Substitutions in a minibinder against a BRCT domain-containing protein

Our target was a BRCA1 C Terminus (BRCT) domain-containing protein from Carnobacteriaceae.

Its sequence: MIRNKTVVFTGTLSSMTRKQAQTLVRSLGGQIQYGVSKKTTILVIGRSNFNLFEQDHRSLKLKYAEELQDKGVPLKKMGEEEFIKLAIAQLQSKLNE

The starting minibinder: SKRALRFAFREKFLDLLDYVIDLITMVRRSESLSRREKRRSIASLRRFFRSKARKIKRKARIFLGGDANLGSDDDEEEELEEFLRQ

Computed backbone of the complex, before any changes:
Amino acid sequence: MIRNKTVVFTGTLSSMTRKQAQTLVRSLGGQIQYGVSKKTTILVIGRSNFNLFEQDHRSLKLKYAEELQDKGVPLKKMGEEEFIKLAIAQLQSKLNE
Amino acid sequence: SKRALRFAFREKFLDLLDYVIDLITMVRRSESLSRREKRRSIASLRRFFRSKARKIKRKARIFLGGDANLGSDDDEEEELEEFLRQ
């Protein structure tokens, strides 16, 4: 459920723009942050091209998110498909009320 | 196709944005940098973002011409500025 979650996006989604995804999260009662923090509960991972900046092959957001998980922060990583399924499930739940 | 190229350029913009936000987050978390050093580092990262964003925009115009969606460029810069206000 996205309600009351703090969501950070990384990379590029194939089905929607980042602005559209952020608006969807807010509409479902979630909060948006632009960088990972101790308050982050969901990190949505899209596609990225690490060769663009000759950096570590993994996102710095992913590195920090993994550090927080190792410290016991209840942060969940997910892909675009899982994110969309979560939003659909929340909307379906409203229909059954 | 032009749709694939547009997607690739949007991916480049978001990768740049994500990278800069992550570096600023690391700077903000630092316990060894003074407040003034943090401000200088963040200012440098903003300049870096703008410089790289301009290069990506120029390439997009070369490959896409008038079909380049320059409005999406502004969305990423807007997101950076909103992040900095936090």

Every structure and outcome here was predicted by computer, and none was checked by experiment.

We began in the binder's first helix, with D to L at position 18, and the prediction was severely impaired binding. The aspartate had formed salt bridges with the target's R18 and K61 and a hydrogen bond to the backbone of its G11. Leucine could offer none of these, and the binder could no longer be placed reliably.

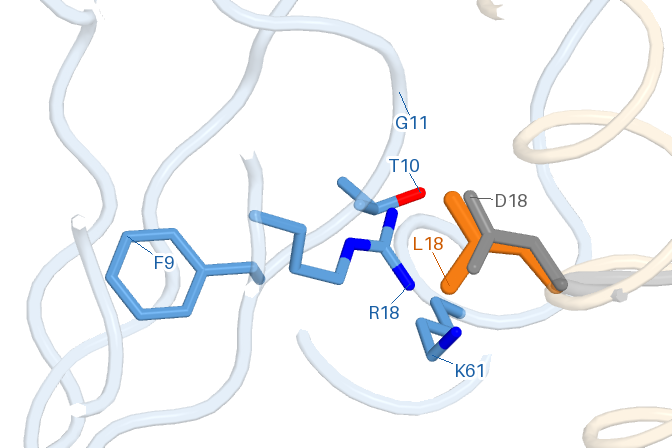
D to L at binder position 18, overlaid on the earlier pose near target G11, R18 and K61, with the old side chain gray, the new one orange and target residues blue. In every panel, a dashed line is a polar contact in that particular model; some don't hold up in repeat predictions, and the text doesn't count them.

With D to W at position 18, the binder's predicted hold also loosened greatly, and again no dependable pose emerged. Both variants had removed a negative charge facing two positive side chains, which suggested that hydrophobic bulk was no replacement for it.

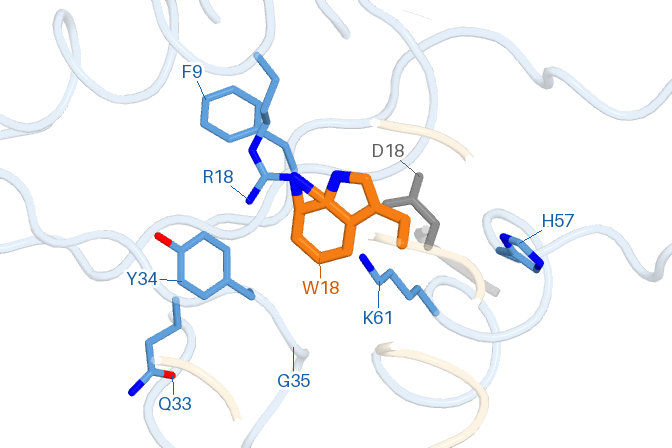
D to W at binder position 18, near target R18, Y34 and K61.

Relative to the running best, still the starting design, Y to L at position 19 weakened the modelled association. This first-helix tyrosine had rested against the target's F53 and L60. Leucine kept F53 but met target H57 in place of L60, and binder M26 lost L60 too. The larger aromatic ring probably spanned this hydrophobic patch better.

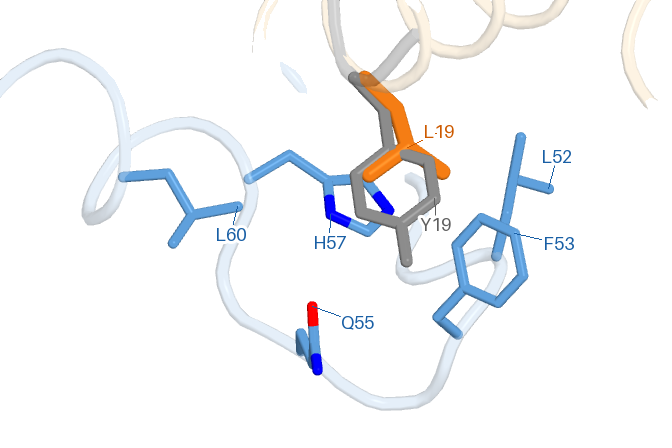
Y to L at binder position 19, near target F53, H57 and L60.

For E to V at position 11, earlier in the same helix, the prediction was improved binding. Glutamate had touched the target's T12, R47 and S48, forming a salt bridge with R47. Valine kept only T12 and S48, while binder D18 gained a hydrogen bond to target T10. Perhaps a compact side chain let the helix settle well enough to outweigh the lost bridge. V11 was carried forward.

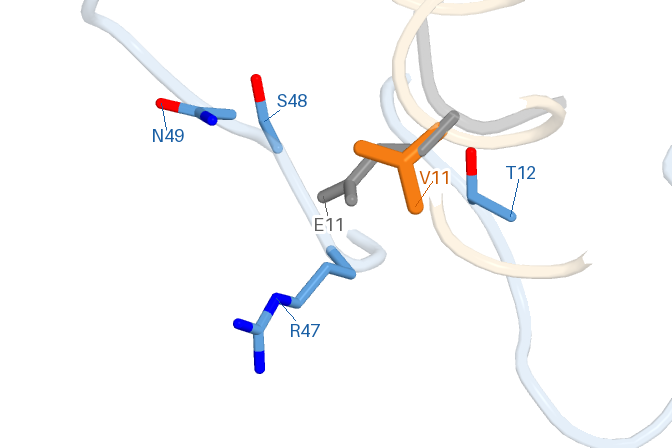
E to V at binder position 11, near target T12, R47 and S48.

With D to V at position 22, the computed hold on the target loosened. This first-helix aspartate had lain against target K61 and paired with its charge. Valine touched both L60 and K61 on the target but made no salt bridge. The lost charge may have mattered, or a branched side chain may have fitted awkwardly here.

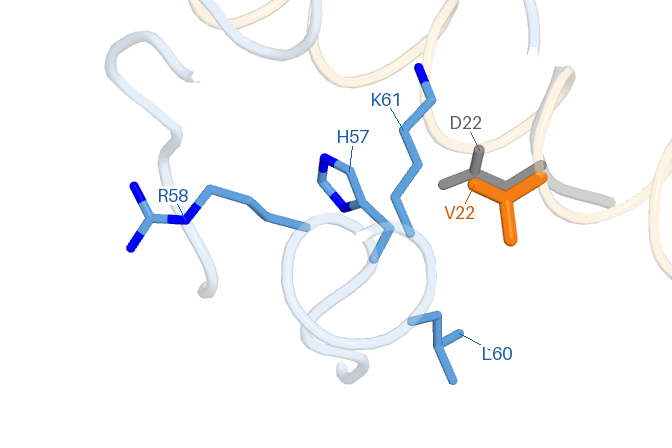
D to V at binder position 22, near target L60 and K61.

Compared with the running best, F to L at position 63 did not appreciably alter the predicted association. Neither side chain at this second-helix site made consistent contact with the target. A salt bridge appeared between binder D75 and target K19 without evident benefit, and we kept the phenylalanine.

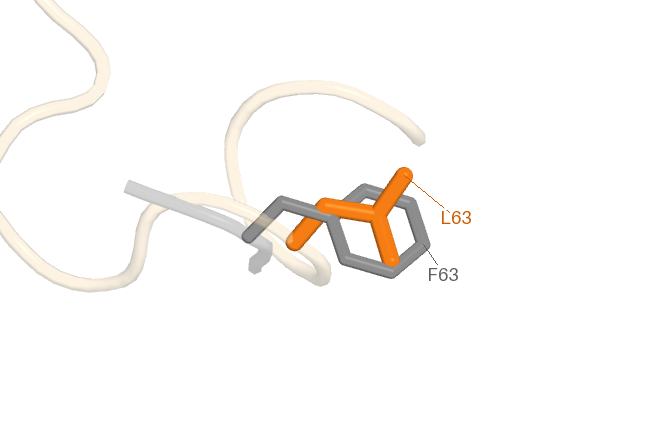
F to L at binder position 63, with no target residue near enough to show.

For E to D at position 82, in the third helix, predicted binding was essentially unchanged. The shorter acid still touched target Y34 but lost glutamate's hydrogen bond to it, and binder D75 again paired with target K19. That hydrogen bond may have contributed little, or its loss was offset. E82 stayed.

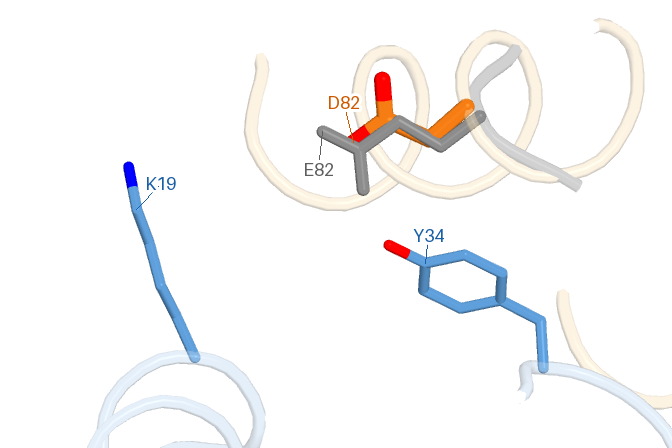
E to D at binder position 82, near target K19 and Y34.

With L to D at position 14, back in the first helix, the modelled hold tightened. Leucine had simply leaned on the target's T12 and R18. Aspartate remained against R18 and made a hydrogen bond to T12. Binder R10 also engaged target T12, T17 and the M16 backbone, although binder K12 lost target L52 and binder E79 lost its bridge to target R18. A small acid seemed to suit these polar, positively charged surroundings, and D14 joined the running best.

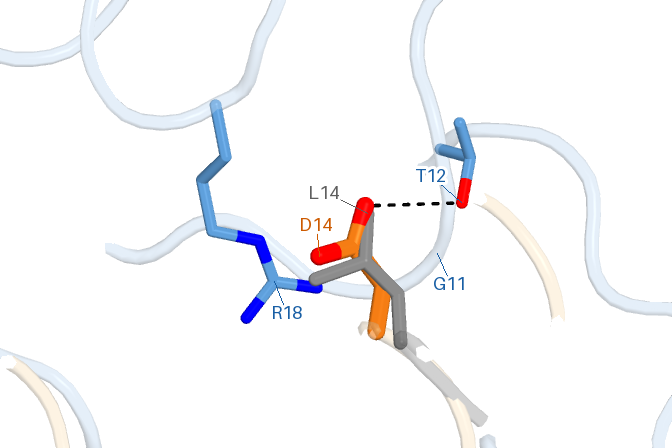
L to D at binder position 14, near target G11, T12 and R18.

Against that new running best, D to E at position 14 weakened the predicted association. Glutamate preserved the charge and the hydrogen bond to target T12, but it no longer lay against target R18, and binder R10 lost target T17. Contacts near the binder's far end shifted both ways. Side-chain length apparently mattered, down to a single methylene.

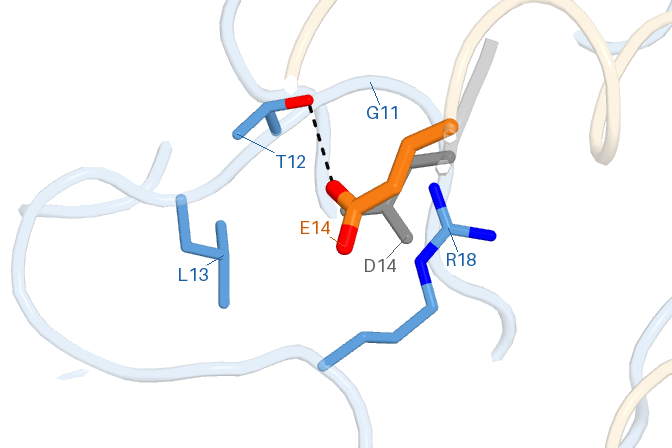
D to E at binder position 14, near target T12 and R18.

For D to N at position 18, the computation gave greatly impaired binding. Aspartate had been hydrogen bonded to target T10 and the G11 backbone while bridging to target R18 and K61. Asparagine only grazed T10 and K61. Because it is nearly the same size but neutral, this variant pointed strongly to a need for the charge.

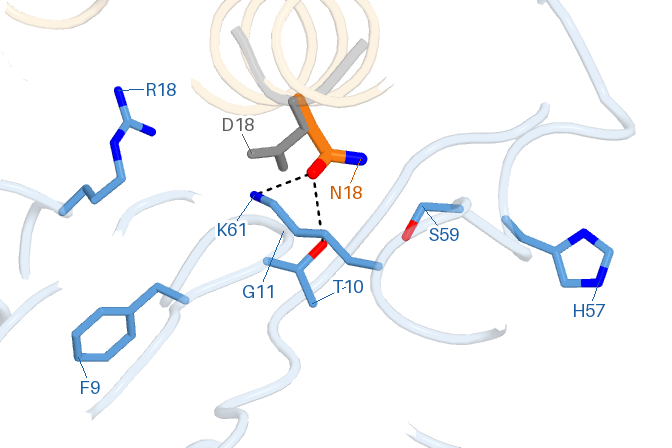
D to N at binder position 18, near target T10, G11, R18 and K61.

With D to R at position 14, the predicted hold loosened sharply. The hydrogen bond to target T12 disappeared, and arginine lay against target G11 and R18, bringing two positive charges together. Binder R10 lost target T12 and its backbone bonds to L13 and M16. Repulsion plausibly disturbed this whole corner, and new contacts from binder D74 did not make up for it.

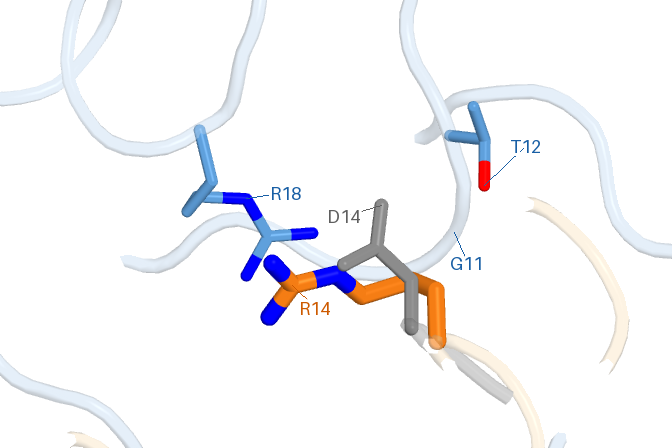
D to R at binder position 14, near target G11, T12 and R18.

Relative to the running best, R to S at position 10 weakened the computed association. From the first helix, arginine had reached across target T12 and T17 and made hydrogen bonds to the backbone of target L13 and M16. Serine merely brushed T12, presumably being too short to reach along that loop.

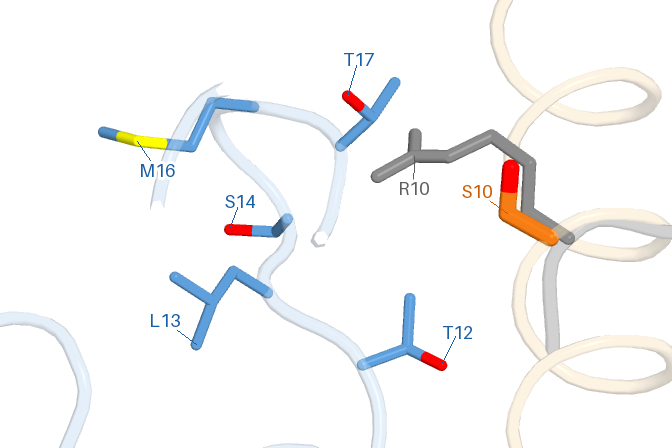
R to S at binder position 10, near target T12, L13, M16 and T17.

For D to G at position 22, the prediction was improved binding. In the running best at this point, the aspartate touched only target L60 and no longer bridged to K61. Glycine made hardly any contact itself, but binder D18 now nestled against target T10 and K61, and binder Y19 against L60, while binder E82 and Q86 lost some polar contacts. Taken with the earlier valine, this suggested that less bulk here let the neighbours sit closer. G22 was kept.

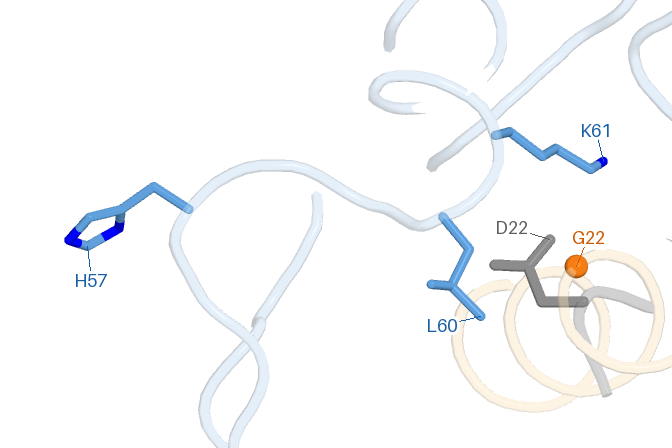
D to G at binder position 22, near target H57, L60 and K61.

With D to E at position 18, the modelled hold became much looser. Yet glutamate retained aspartate's hydrogen bonds and salt bridges, and even added a bridge to target R58. Nearby, binder R10, D14 and D15 lost packing against target T17, R18 and S48, respectively. The extra length may have displaced the helix, but the contacts did not explain so large a drop.

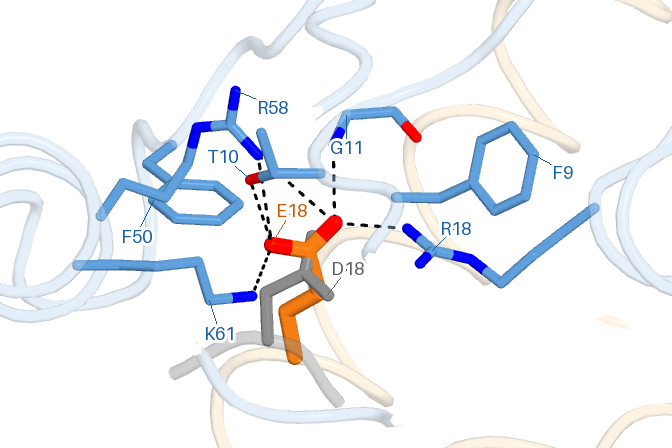
D to E at binder position 18, near target T10, R18, R58 and K61.

Compared with the running best, L to R at position 23 strengthened the predicted association. Both side chains reached from the first helix to target L60, arginine presumably using its hydrocarbon stem. Binder F48, in the second helix, gained a contact with target F53, which may have helped, though the reason for the gain remained unclear. R23 was carried forward.

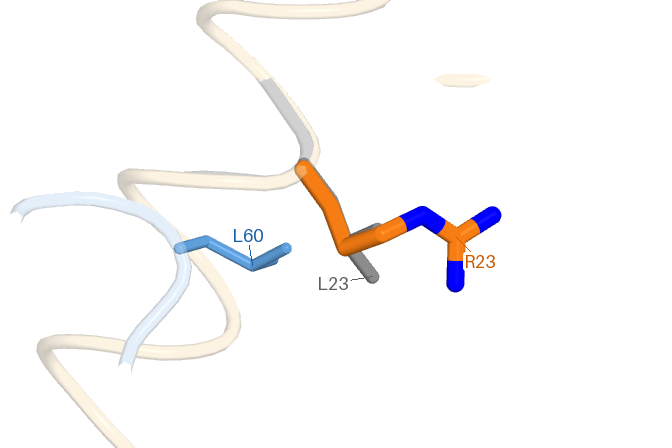
L to R at binder position 23, near target L60.

With K to A at position 59, the expected hold was about the same. Neither residue at this second-helix position engaged the target in any lasting way, so the interface probably had little to gain or lose. The lysine stayed.

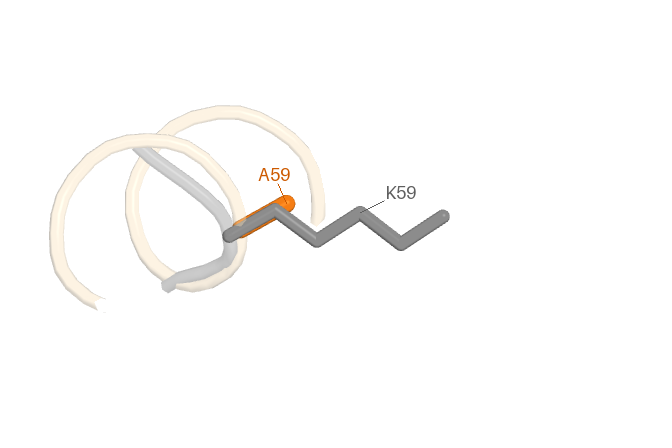
K to A at binder position 59, with no target residue near enough to show.

The best design overall therefore combined E to V at position 11, L to D at position 14, D to G at position 22 and L to R at position 23. It was predicted to bind far better than the starting design, with a confidently modelled interface.

Its sequence: SKRALRFAFRVKFDDLLDYVIGRITMVRRSESLSRREKRRSIASLRRFFRSKARKIKRKARIFLGGDANLGSDDDEEEELEEFLRQ

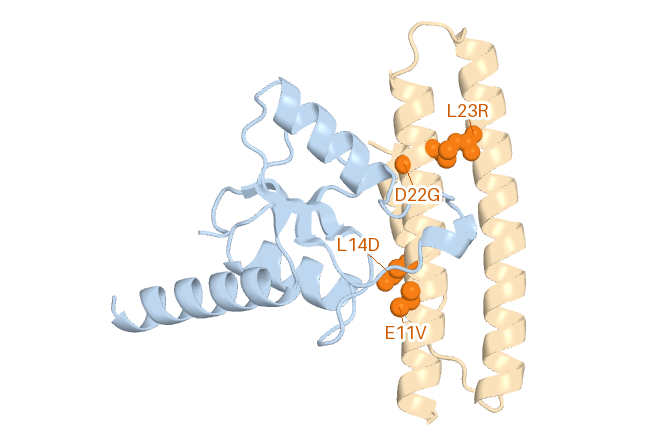
The whole final complex, with the target pale blue, the binder pale orange and the side chains that differ from the start as orange spheres.

So what did this target want from a binder? Above all, the predictions favored aspartate at binder position 18, meeting the target's T10, G11, R18 and K61. Along the same helix, they favored a short acid at 14 for target T12 and R18, a long hydrogen-bond donor at 10 for the target's loop backbone, and compact valine over glutamate at 11. Toward the target's F53 and L60, they preferred an aromatic ring at 19, minimal bulk at 22 and arginine over leucine at 23. The third helix contributed packing around target Y34.

The predictions argued against neutralizing or lengthening the acid at binder position 18, putting a longer acid or a positive charge at 14, shortening the side chains at 10 or 19, and placing valine at 22. The substitutions away from the interface, at 59 and 63, made little predicted difference.